Biochemist: The target is NADPH-dependent 7-cyano-7-deazaguanine reductase from Aquifex aeolicus, with this sequence: MEAKEKKYGEIEIEKAQLEAWPNPNPERDYMIEITFPEFTCLCPRSGYPDFATIKIRYIPDKYIVELKSLKLWLNKFRNRYISHEAATNEIYQALYDLLKPRFLEVVGDFHPRGNVHTVVRVRSDENYG

The starting design is a 63-residue minibinder: QNYMEFYHEGEFEGYPFVVYMRVENGEPKAMNVEIFDIDDEYEDEIRDEVKEQAVEEAREELQ

Here is the predicted structure of the unmutated complex.
């Protein structure tokens, strides 16, 4: 029996966690914008897919998010029964706790279902428009 | 420019799937896909093939 196979599975699960890297330019404020266009979670009531674009904007302090880990972590929502609001807030909170950024905004822009278009916006400041 | 968007359901290798489709000027494009009852790694391997099948199925429906 190869411990390597089990270790790979455990490492892949652990590597699906968000990772932070040092900010290469902490001396200035700059905005990082990330778009994840193929976000999926499952409707808690029906199990039907909720498709969305996730848009992340942040001004880093000490840390930036490693993009491959972000992609893998977001893809884990494919099997999650979770509301639009809860998913967007969970993404926001996970990124905030990891990065402790100077500013963070996460937008869940969910594709319309039943003539309803939901956009959920969570920000680290109180400037919602 | 005319387009419409809709959800397309199908099956690939026994796996049910749902695709968010966009049709622009009569040509369907697969945007998002969810494949059910499948391991995540294999889903990533076949996503493009599922999208291609969904596009062909949509073309037949639009005729």
């Amino acid at each position: 029996m190869e411990a390597k196979e089990k270790k790979y599975g455990e490492i892949e699960i652990e590597k699906a966690q968000l990772e932070a890297w040092p900010n290469p330019n902490p001396e200035r404020d700059y905005m990082i914008e990330i778009t994840f266009p193929e976000f999926t979670c499952l409707c808690p009531r029906s199990g039907y897919p909720d498709f969305a674009t996730i848009k992340i904007r942040y001004i880093p302090d000490k840390y930036i998010v490693e993009l491959k880990s972000l992609k893998l972590w977001l893809n884990k929502f494919r099997n999650r029964y979770i509301s639009h609001e809860a998913a967007t807030n969970e993404i926001y909170q996970a990124l905030y706790d990891l990065l402790k950024p100077r500013f963070l905004e996460v937008v869940g822009d969910f594709h319309p279902r039943g003539n309803v278009h939901t956009v959920v916006r969570v920000r680290s400041d109180e400037n919602y428009g | 420019q005319n387009y419409m968007e809709f959800y397309h359901e199908g099956e690939f290798e026994g796996y049910p799937f749902v695709v968010y489709m966009r049709v622009e000027n009569g040509e369907p494009k697969a945007m998002n896909v969810e494949i059910f009852d499948i391991d995540d790694e294999y889903e990533d391997e076949i996503r493009d093939e599922v999208k291609e099948q969904a596009v062909e199925e949509a073309r037949e429906e639009l005729q």

What does the site look like?

Structural biologist: All the structures and outcomes we discuss are computed predictions, not experimental measurements. The target's strands present Thr40, Leu42, Tyr48, Pro49 and Phe51, with Glu38, Asn79, His111 and Arg113 in loops and Arg78 on a helix. The binder meets this surface with three strands, carrying Tyr7 and Glu9 on the first, Val18 and Tyr20 on the second, and Asn32 and Glu34 on the third. Its helix forms salt bridges with target Glu38 and Arg78.

Biochemist: Each variant changes the best binder so far, the incumbent. Would you expect tyrosine 7 to methionine, glutamate 34 to tyrosine and glutamate 43 to aspartate together to weaken binding?

Structural biologist: No, comparable binding is expected, so the start stays. Binder Tyr34 adds a hydrogen bond to target Asn79, and Asp43 preserves the salt bridge to target Arg78. But Met7 keeps only target Phe51, losing Tyr48, Pro112 and Arg113. Gains and losses may cancel.

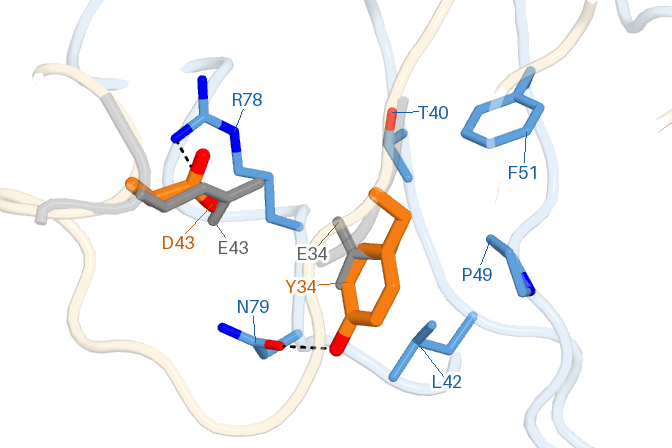
Glutamate 34 to tyrosine and glutamate 43 to aspartate, with old side chains gray, new ones orange, and target residues including Phe51, Arg78 and Asn79 blue. Throughout, dashed lines are the polar contacts of just the one model drawn; some don't hold up in repeat predictions, and the text doesn't count them.

Biochemist: Does the tyrosine 20 to threonine variant retain less predicted affinity than the incumbent?

Structural biologist: Yes, it is predicted to retain less. The binder's tyrosine rests against target Phe51 and His111, while the variant cannot be placed reliably. Threonine may be too short to cover them.

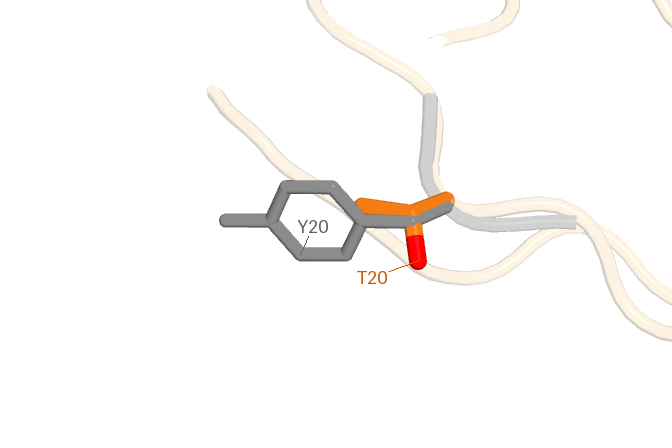
Tyrosine 20 to threonine, with the old binder overlaid on the new pose and no target residue close enough to draw.

Biochemist: Classify glutamate 41 to asparagine: is it predicted to be affinity-enhancing, affinity-reducing or neutral?

Structural biologist: Neutral in the predictions, so it is not kept. Neither side chain at this helix position holds a steady target contact, and the rearrangements elsewhere bring no apparent net benefit.

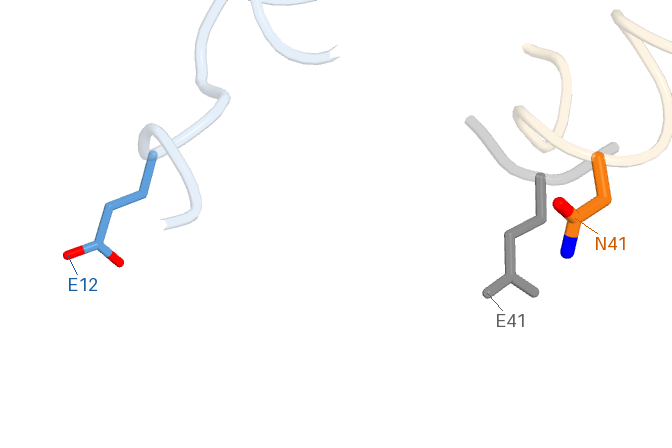
Glutamate 41 to asparagine, with target Glu12.

Biochemist: Is weaker binding expected from aspartate 44 to tyrosine?

Structural biologist: Yes, weaker binding is predicted. Asp44 on the binder's helix pairs with target Arg78, and with tyrosine the binding arrangement becomes uncertain. Either the lost charge or the added bulk could be responsible.

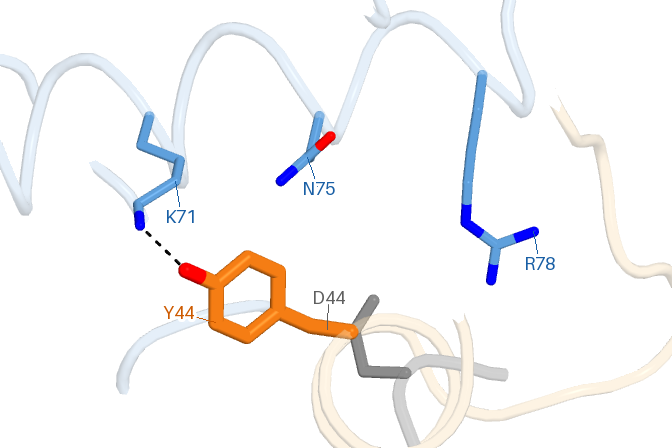
Aspartate 44 to tyrosine, with target Lys71, Asn75 and Arg78.

Biochemist: Does glutamate 34 to tyrosine alone leave less computed affinity?

Structural biologist: No, predicted affinity rises, and this becomes the incumbent. Like the glutamate, binder Tyr34 lies against target Leu42, Pro49 and Phe51, and it adds a hydrogen bond to Asn79. A ring probably suits that nonpolar patch better than a carboxylate, which prefers water. The gain comes although binder Phe36 loses its packing and Asp44 its salt bridge.

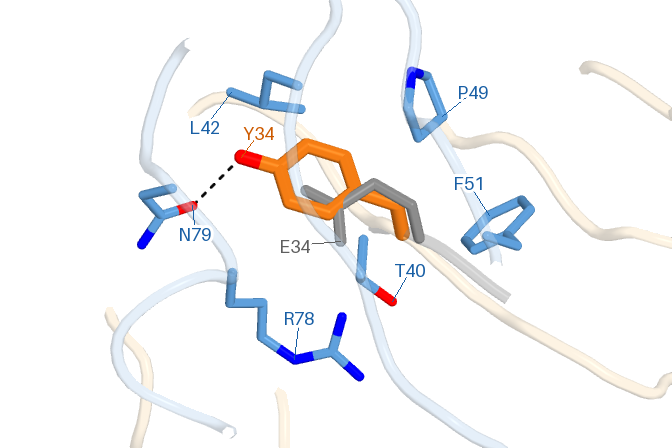
Glutamate 34 to tyrosine, with target Leu42, Pro49, Phe51 and Asn79.

Biochemist: How would you classify glutamate 43 to glutamine?

Structural biologist: As affinity-enhancing in the model, so it is carried forward with Tyr34. Either residue only grazes target Arg78. Nearby, however, binder Asp40 and Asp44 gain salt bridges to that arginine, and binder Arg47 gains one to target Glu38. Removing a charge from this crowded acidic stretch may let its neighbours pair more favorably.

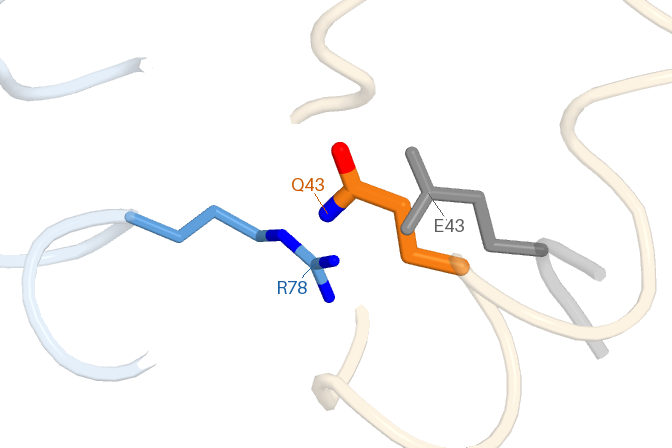
Glutamate 43 to glutamine, with target Arg78.

Biochemist: Is weaker binding predicted for tyrosine 34 to serine, phenylalanine 36 to tyrosine and glutamine 43 to aspartate together?

Structural biologist: Yes, weaker binding is expected. Binder Ser34 reaches only target Phe51, and the binder shifts, with its Val18 leaving target Tyr48 and Phe51. The new Tyr36 and Asp43 both engage target Arg78. Losing the ring at 34 is a plausible cause, though the changes are not separated.

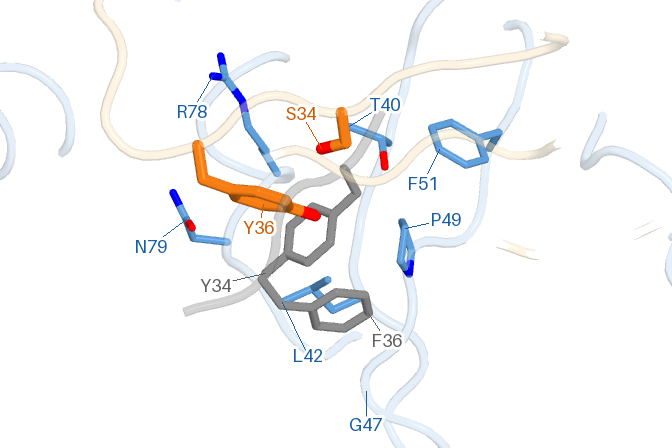
Tyrosine 34 to serine and phenylalanine 36 to tyrosine, with target Leu42, Pro49, Phe51 and Arg78.

Biochemist: Does the valine 33 to tryptophan variant hold less predicted affinity?

Structural biologist: Yes, its computed affinity is lower. This third-strand valine only brushes target Thr40 and Phe51. The tryptophan leans on target Arg78 and forms a backbone hydrogen bond with it, while binder Asp40 and Asp44 lose their salt bridges there. It seems to displace more useful partners.

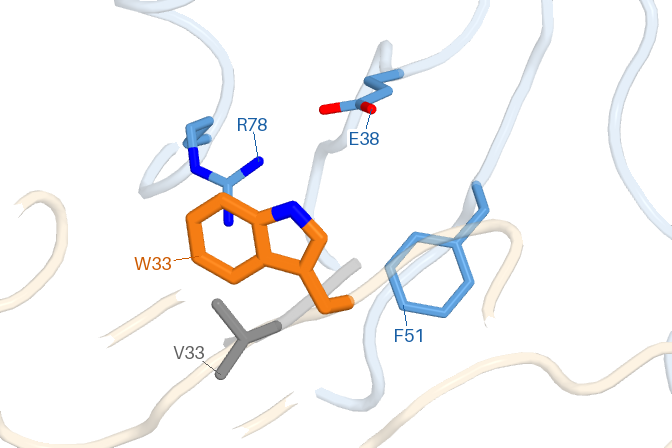
Valine 33 to tryptophan, with target Glu38, Phe51 and Arg78.

Biochemist: Is tyrosine 34 to phenylalanine enhancing, reducing or neutral?

Structural biologist: It is predicted to be neutral, and tyrosine stays. Phenylalanine covers the same target residues, Thr40, Leu42, Pro49, Phe51 and Arg78, without the hydrogen bond to Asn79. That suggests the ring matters more than the hydroxyl.

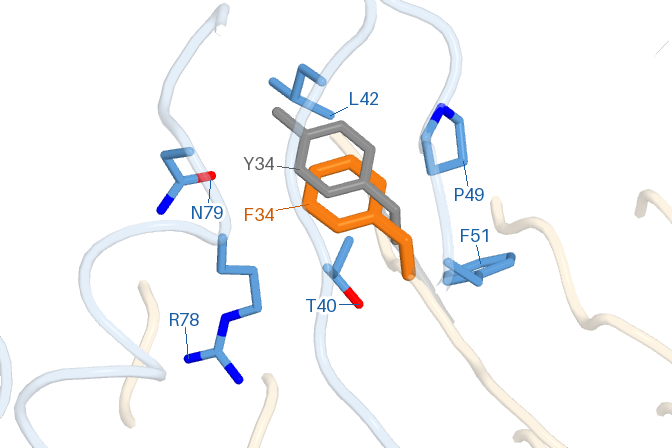
Tyrosine 34 to phenylalanine, with target Leu42, Pro49, Phe51 and Asn79.

Biochemist: Is poorer binding expected with asparagine 32 to histidine, valine 33 to glycine and tyrosine 34 to glutamine?

Structural biologist: Yes, far poorer binding is predicted. Binder His32 lacks the asparagine's hydrogen bonds to target His111 and the Pro37 backbone, binder Gln34 gives up target Leu42, Pro49 and Phe51, and the whole binder moves. Glycine may also loosen the strand, but no single change can be blamed.

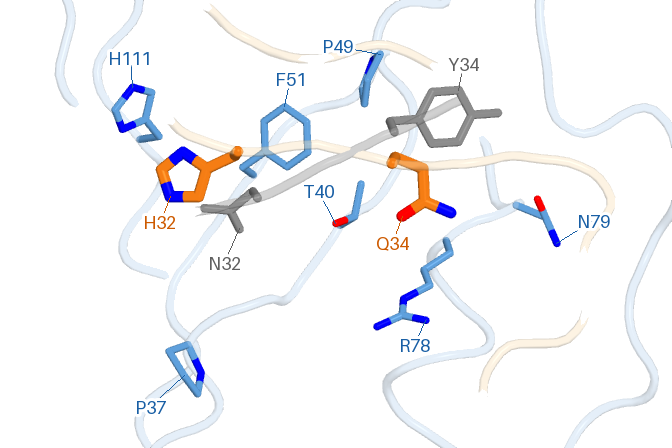
Tyrosine 34 to glutamine and asparagine 32 to histidine, with target Pro37, Thr40, Phe51 and His111.

Biochemist: Is less modelled affinity retained after glutamate 9 to phenylalanine, methionine 31 to tyrosine and asparagine 32 to tyrosine?

Structural biologist: Far less, by prediction. In the incumbent, Glu9 hydrogen-bonds to target Tyr48, Met31 skims target Glu38, and Asn32 bonds to the target backbone. Large rings may fit these polar contacts badly, but there is no dependable arrangement of the variant to inspect.

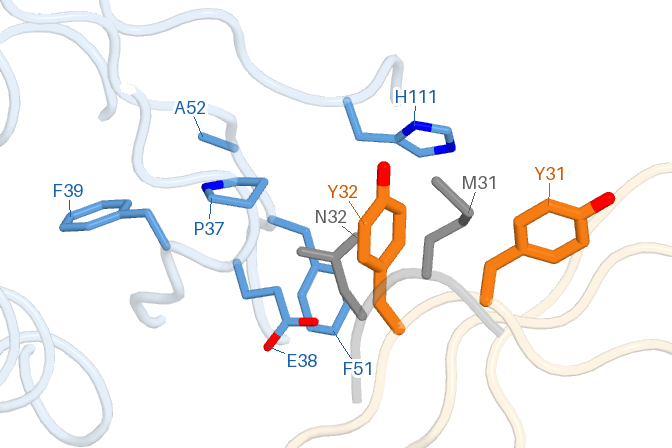
Asparagine 32 to tyrosine and methionine 31 to tyrosine, with target Pro37, Glu38, Phe51 and His111.

Biochemist: Which class does glutamate 45 to valine fall into?

Structural biologist: Neutral, as modelled, so the incumbent stands. This position on the binder's helix has no lasting target contact before or after, which may explain its tolerance.

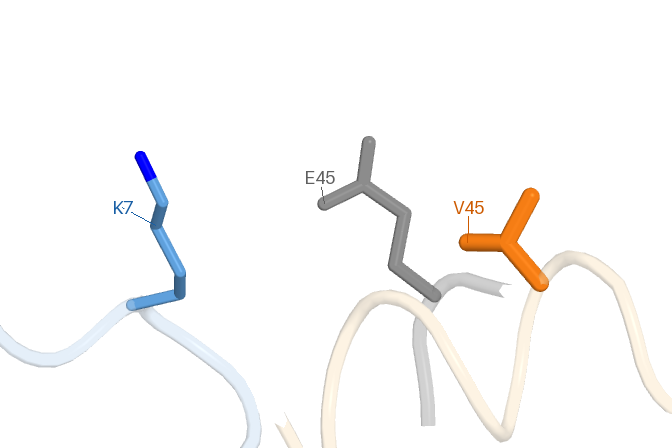
Glutamate 45 to valine, with target Lys7.

Biochemist: Would you expect the tyrosine 20 to histidine variant to bind less well?

Structural biologist: No, similar binding is expected, and it is not adopted. The smaller ring still sits against target Phe51 and His111 and hydrogen-bonds to the latter. Binder Glu5 also engages that histidine, while binder Asn32 loses its bonds to target Pro37 and His111. It looks like an even exchange.

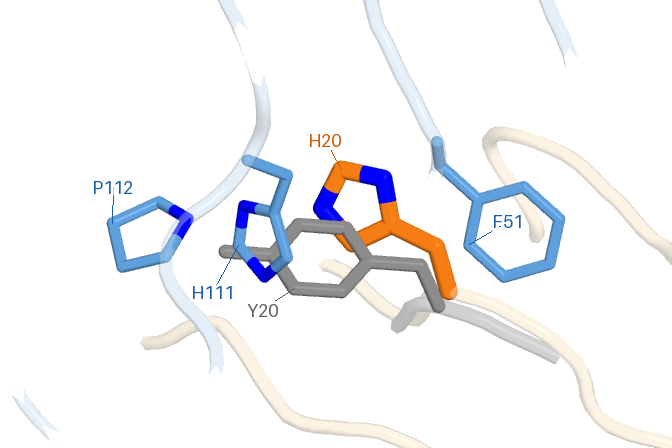
Tyrosine 20 to histidine, with target Phe51, His111 and Pro112.

Biochemist: Does combining methionine 4 to isoleucine, tyrosine 7 to glutamine and tyrosine 20 to leucine leave less computed affinity?

Structural biologist: No, slightly more is predicted, and all three enter the incumbent. Binder Leu20 maintains the packing against target Phe51 and His111, Gln7 only skims the surface its predecessor covered, and Ile4 makes no steady contact. Binder Glu5 picks up target His111, while Asn32 switches its backbone partner from target Pro37 to Glu38. The small gain cannot be assigned to one change.

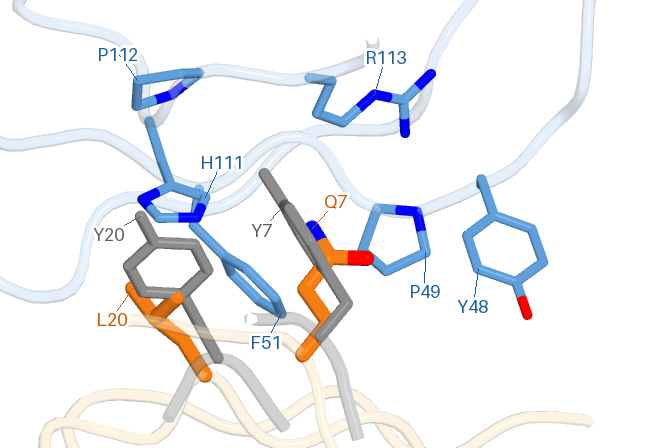
Tyrosine 7 to glutamine and tyrosine 20 to leucine, with target Tyr48, Phe51, His111 and Arg113.

Biochemist: Classify asparagine 32 to tyrosine on its own.

Structural biologist: Strongly affinity-reducing in the predictions. Binder Asn32 now hydrogen-bonds to target Thr40 and the backbone of Glu38 and Phe39. With tyrosine, no convincing placement emerges. A compact amide probably fits close against the target backbone where a large ring cannot.

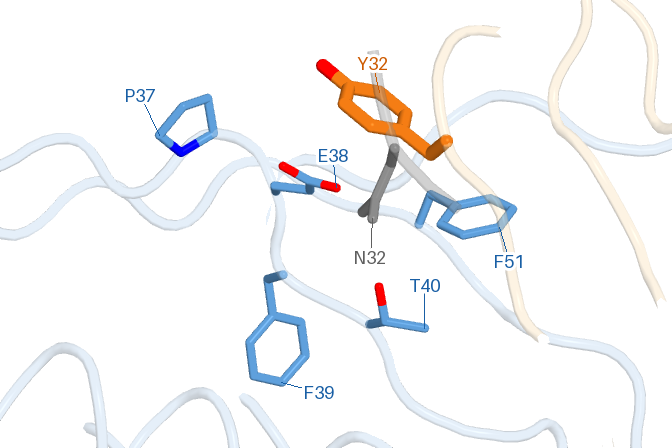
Asparagine 32 to tyrosine, with target Glu38, Phe39, Thr40 and Phe51.

Biochemist: Would weaker binding be expected from glutamine 7 to glutamate, asparagine 32 to leucine and aspartate 44 to glutamate?

Structural biologist: Yes, much weaker binding is predicted, and the binder's position is unresolved. Leucine is about asparagine's size but cannot make its side-chain hydrogen bonds, so it is a likely suspect. The new charge at binder position 7, or a longer partner for target Arg78 at 44, could also contribute.

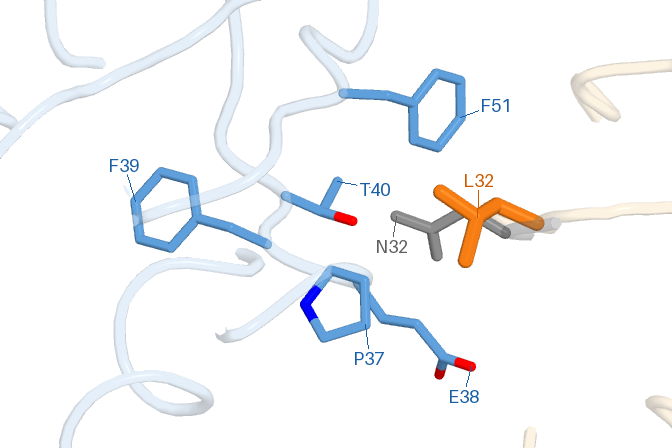
Asparagine 32 to leucine, with target Glu38, Phe39, Thr40 and Phe51.

Biochemist: Does the glutamine 7 to phenylalanine variant retain less modelled affinity?

Structural biologist: Yes, less is predicted. The ring turns light contacts into packing against target Tyr48, Phe51, His111 and Arg113. However, binder Val18 loses target Phe51, and binder Asn32 loses its bond to the target's Glu38 backbone. The local gain may unsettle the rest of the sheet's fit.

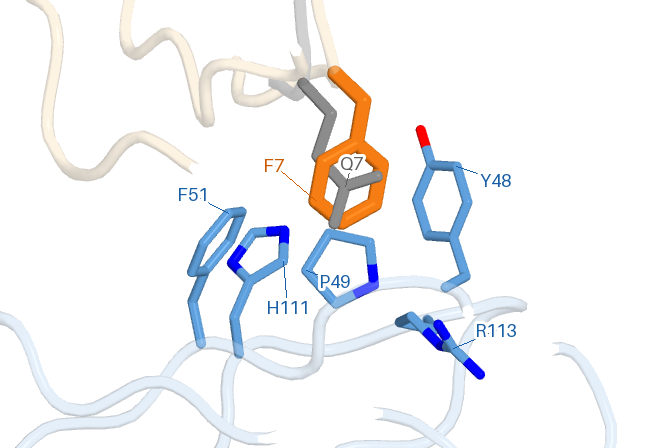
Glutamine 7 to phenylalanine, with target Tyr48, Phe51, His111 and Arg113.

Biochemist: Is glutamate 56 to alanine enhancing, reducing or neutral?

Structural biologist: It reduces modelled affinity. Neither residue at this position on the binder's helix steadily touches the target, and the contacts do not explain the result.

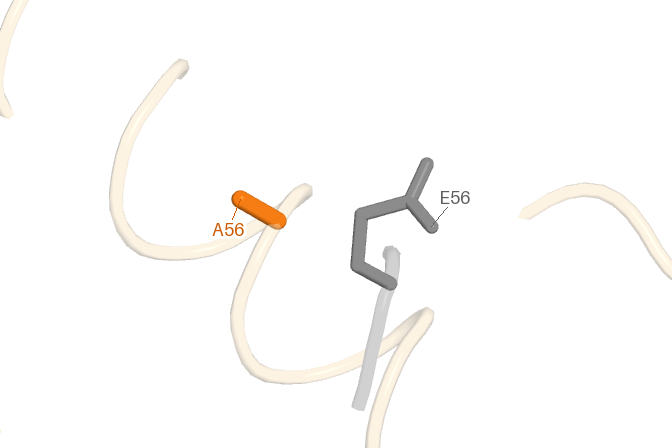
Glutamate 56 to alanine, with no target residue near enough to show.

Biochemist: Would you expect tyrosine 34 to aspartate to weaken binding?

Structural biologist: Yes, far weaker binding is expected. The binder's ring spans the patch around target Leu42, Pro49 and Phe51, whereas the aspartate variant finds no reliable seat. A short, charged side chain presumably covers little of that surface and is costly to bury.

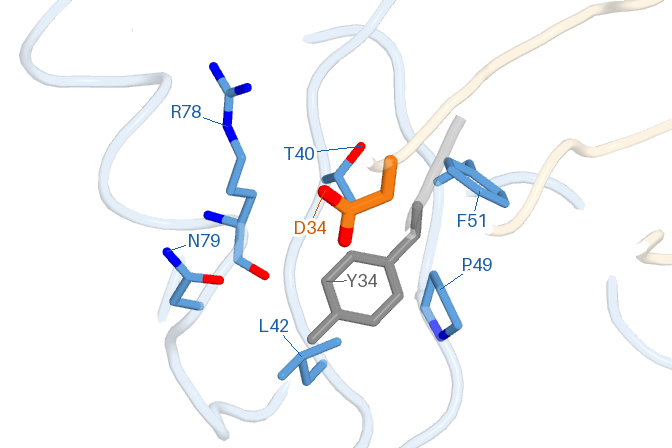
Tyrosine 34 to aspartate, with target Leu42, Pro49, Phe51 and Asn79.

Biochemist: Which design comes out best overall?

Structural biologist: The one carrying methionine 4 to isoleucine, tyrosine 7 to glutamine, tyrosine 20 to leucine, glutamate 34 to tyrosine and glutamate 43 to glutamine. It is predicted to bind far better than the start, with moderate confidence in its interface. Its sequence is: QNYIEFQHEGEFEGYPFVVLMRVENGEPKAMNVYIFDIDDEYQDEIRDEVKEQAVEEAREELQ

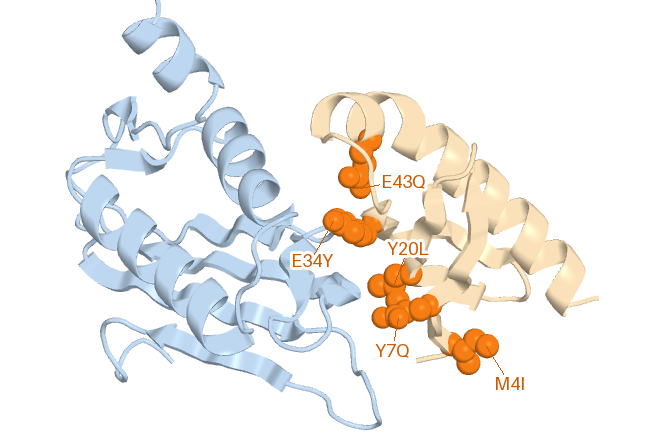
The final complex, with the target pale blue, the binder pale orange and side chains that differ from the start as orange spheres.

Biochemist: So what does this target want from a binder?

Structural biologist: The predictions favor a sheet covering the nonpolar surface around target Pro49 and Phe51. On the binder, that means tyrosine or phenylalanine at 34, supported by Val18, and enough reach at 20 to meet target Phe51 and His111, as tyrosine, histidine and leucine have. They favor a compact, hydrogen-bonding asparagine at binder position 32. At the rim, binder Glu5 and Glu9 bond to target His111 and Tyr48. On the binder's helix, they favor neutral glutamine at 43, with Asp40 and Asp44 facing target Arg78, and Arg47 and Lys51 facing target Glu38.

The binder choices they disfavor are a short or charged residue at 34, threonine at 20, large rings at 32, 33 or 44, and, for unclear reasons, alanine at 56. They also prefer glutamine to phenylalanine at 7, which suggests that extra packing is best avoided when it costs contacts elsewhere.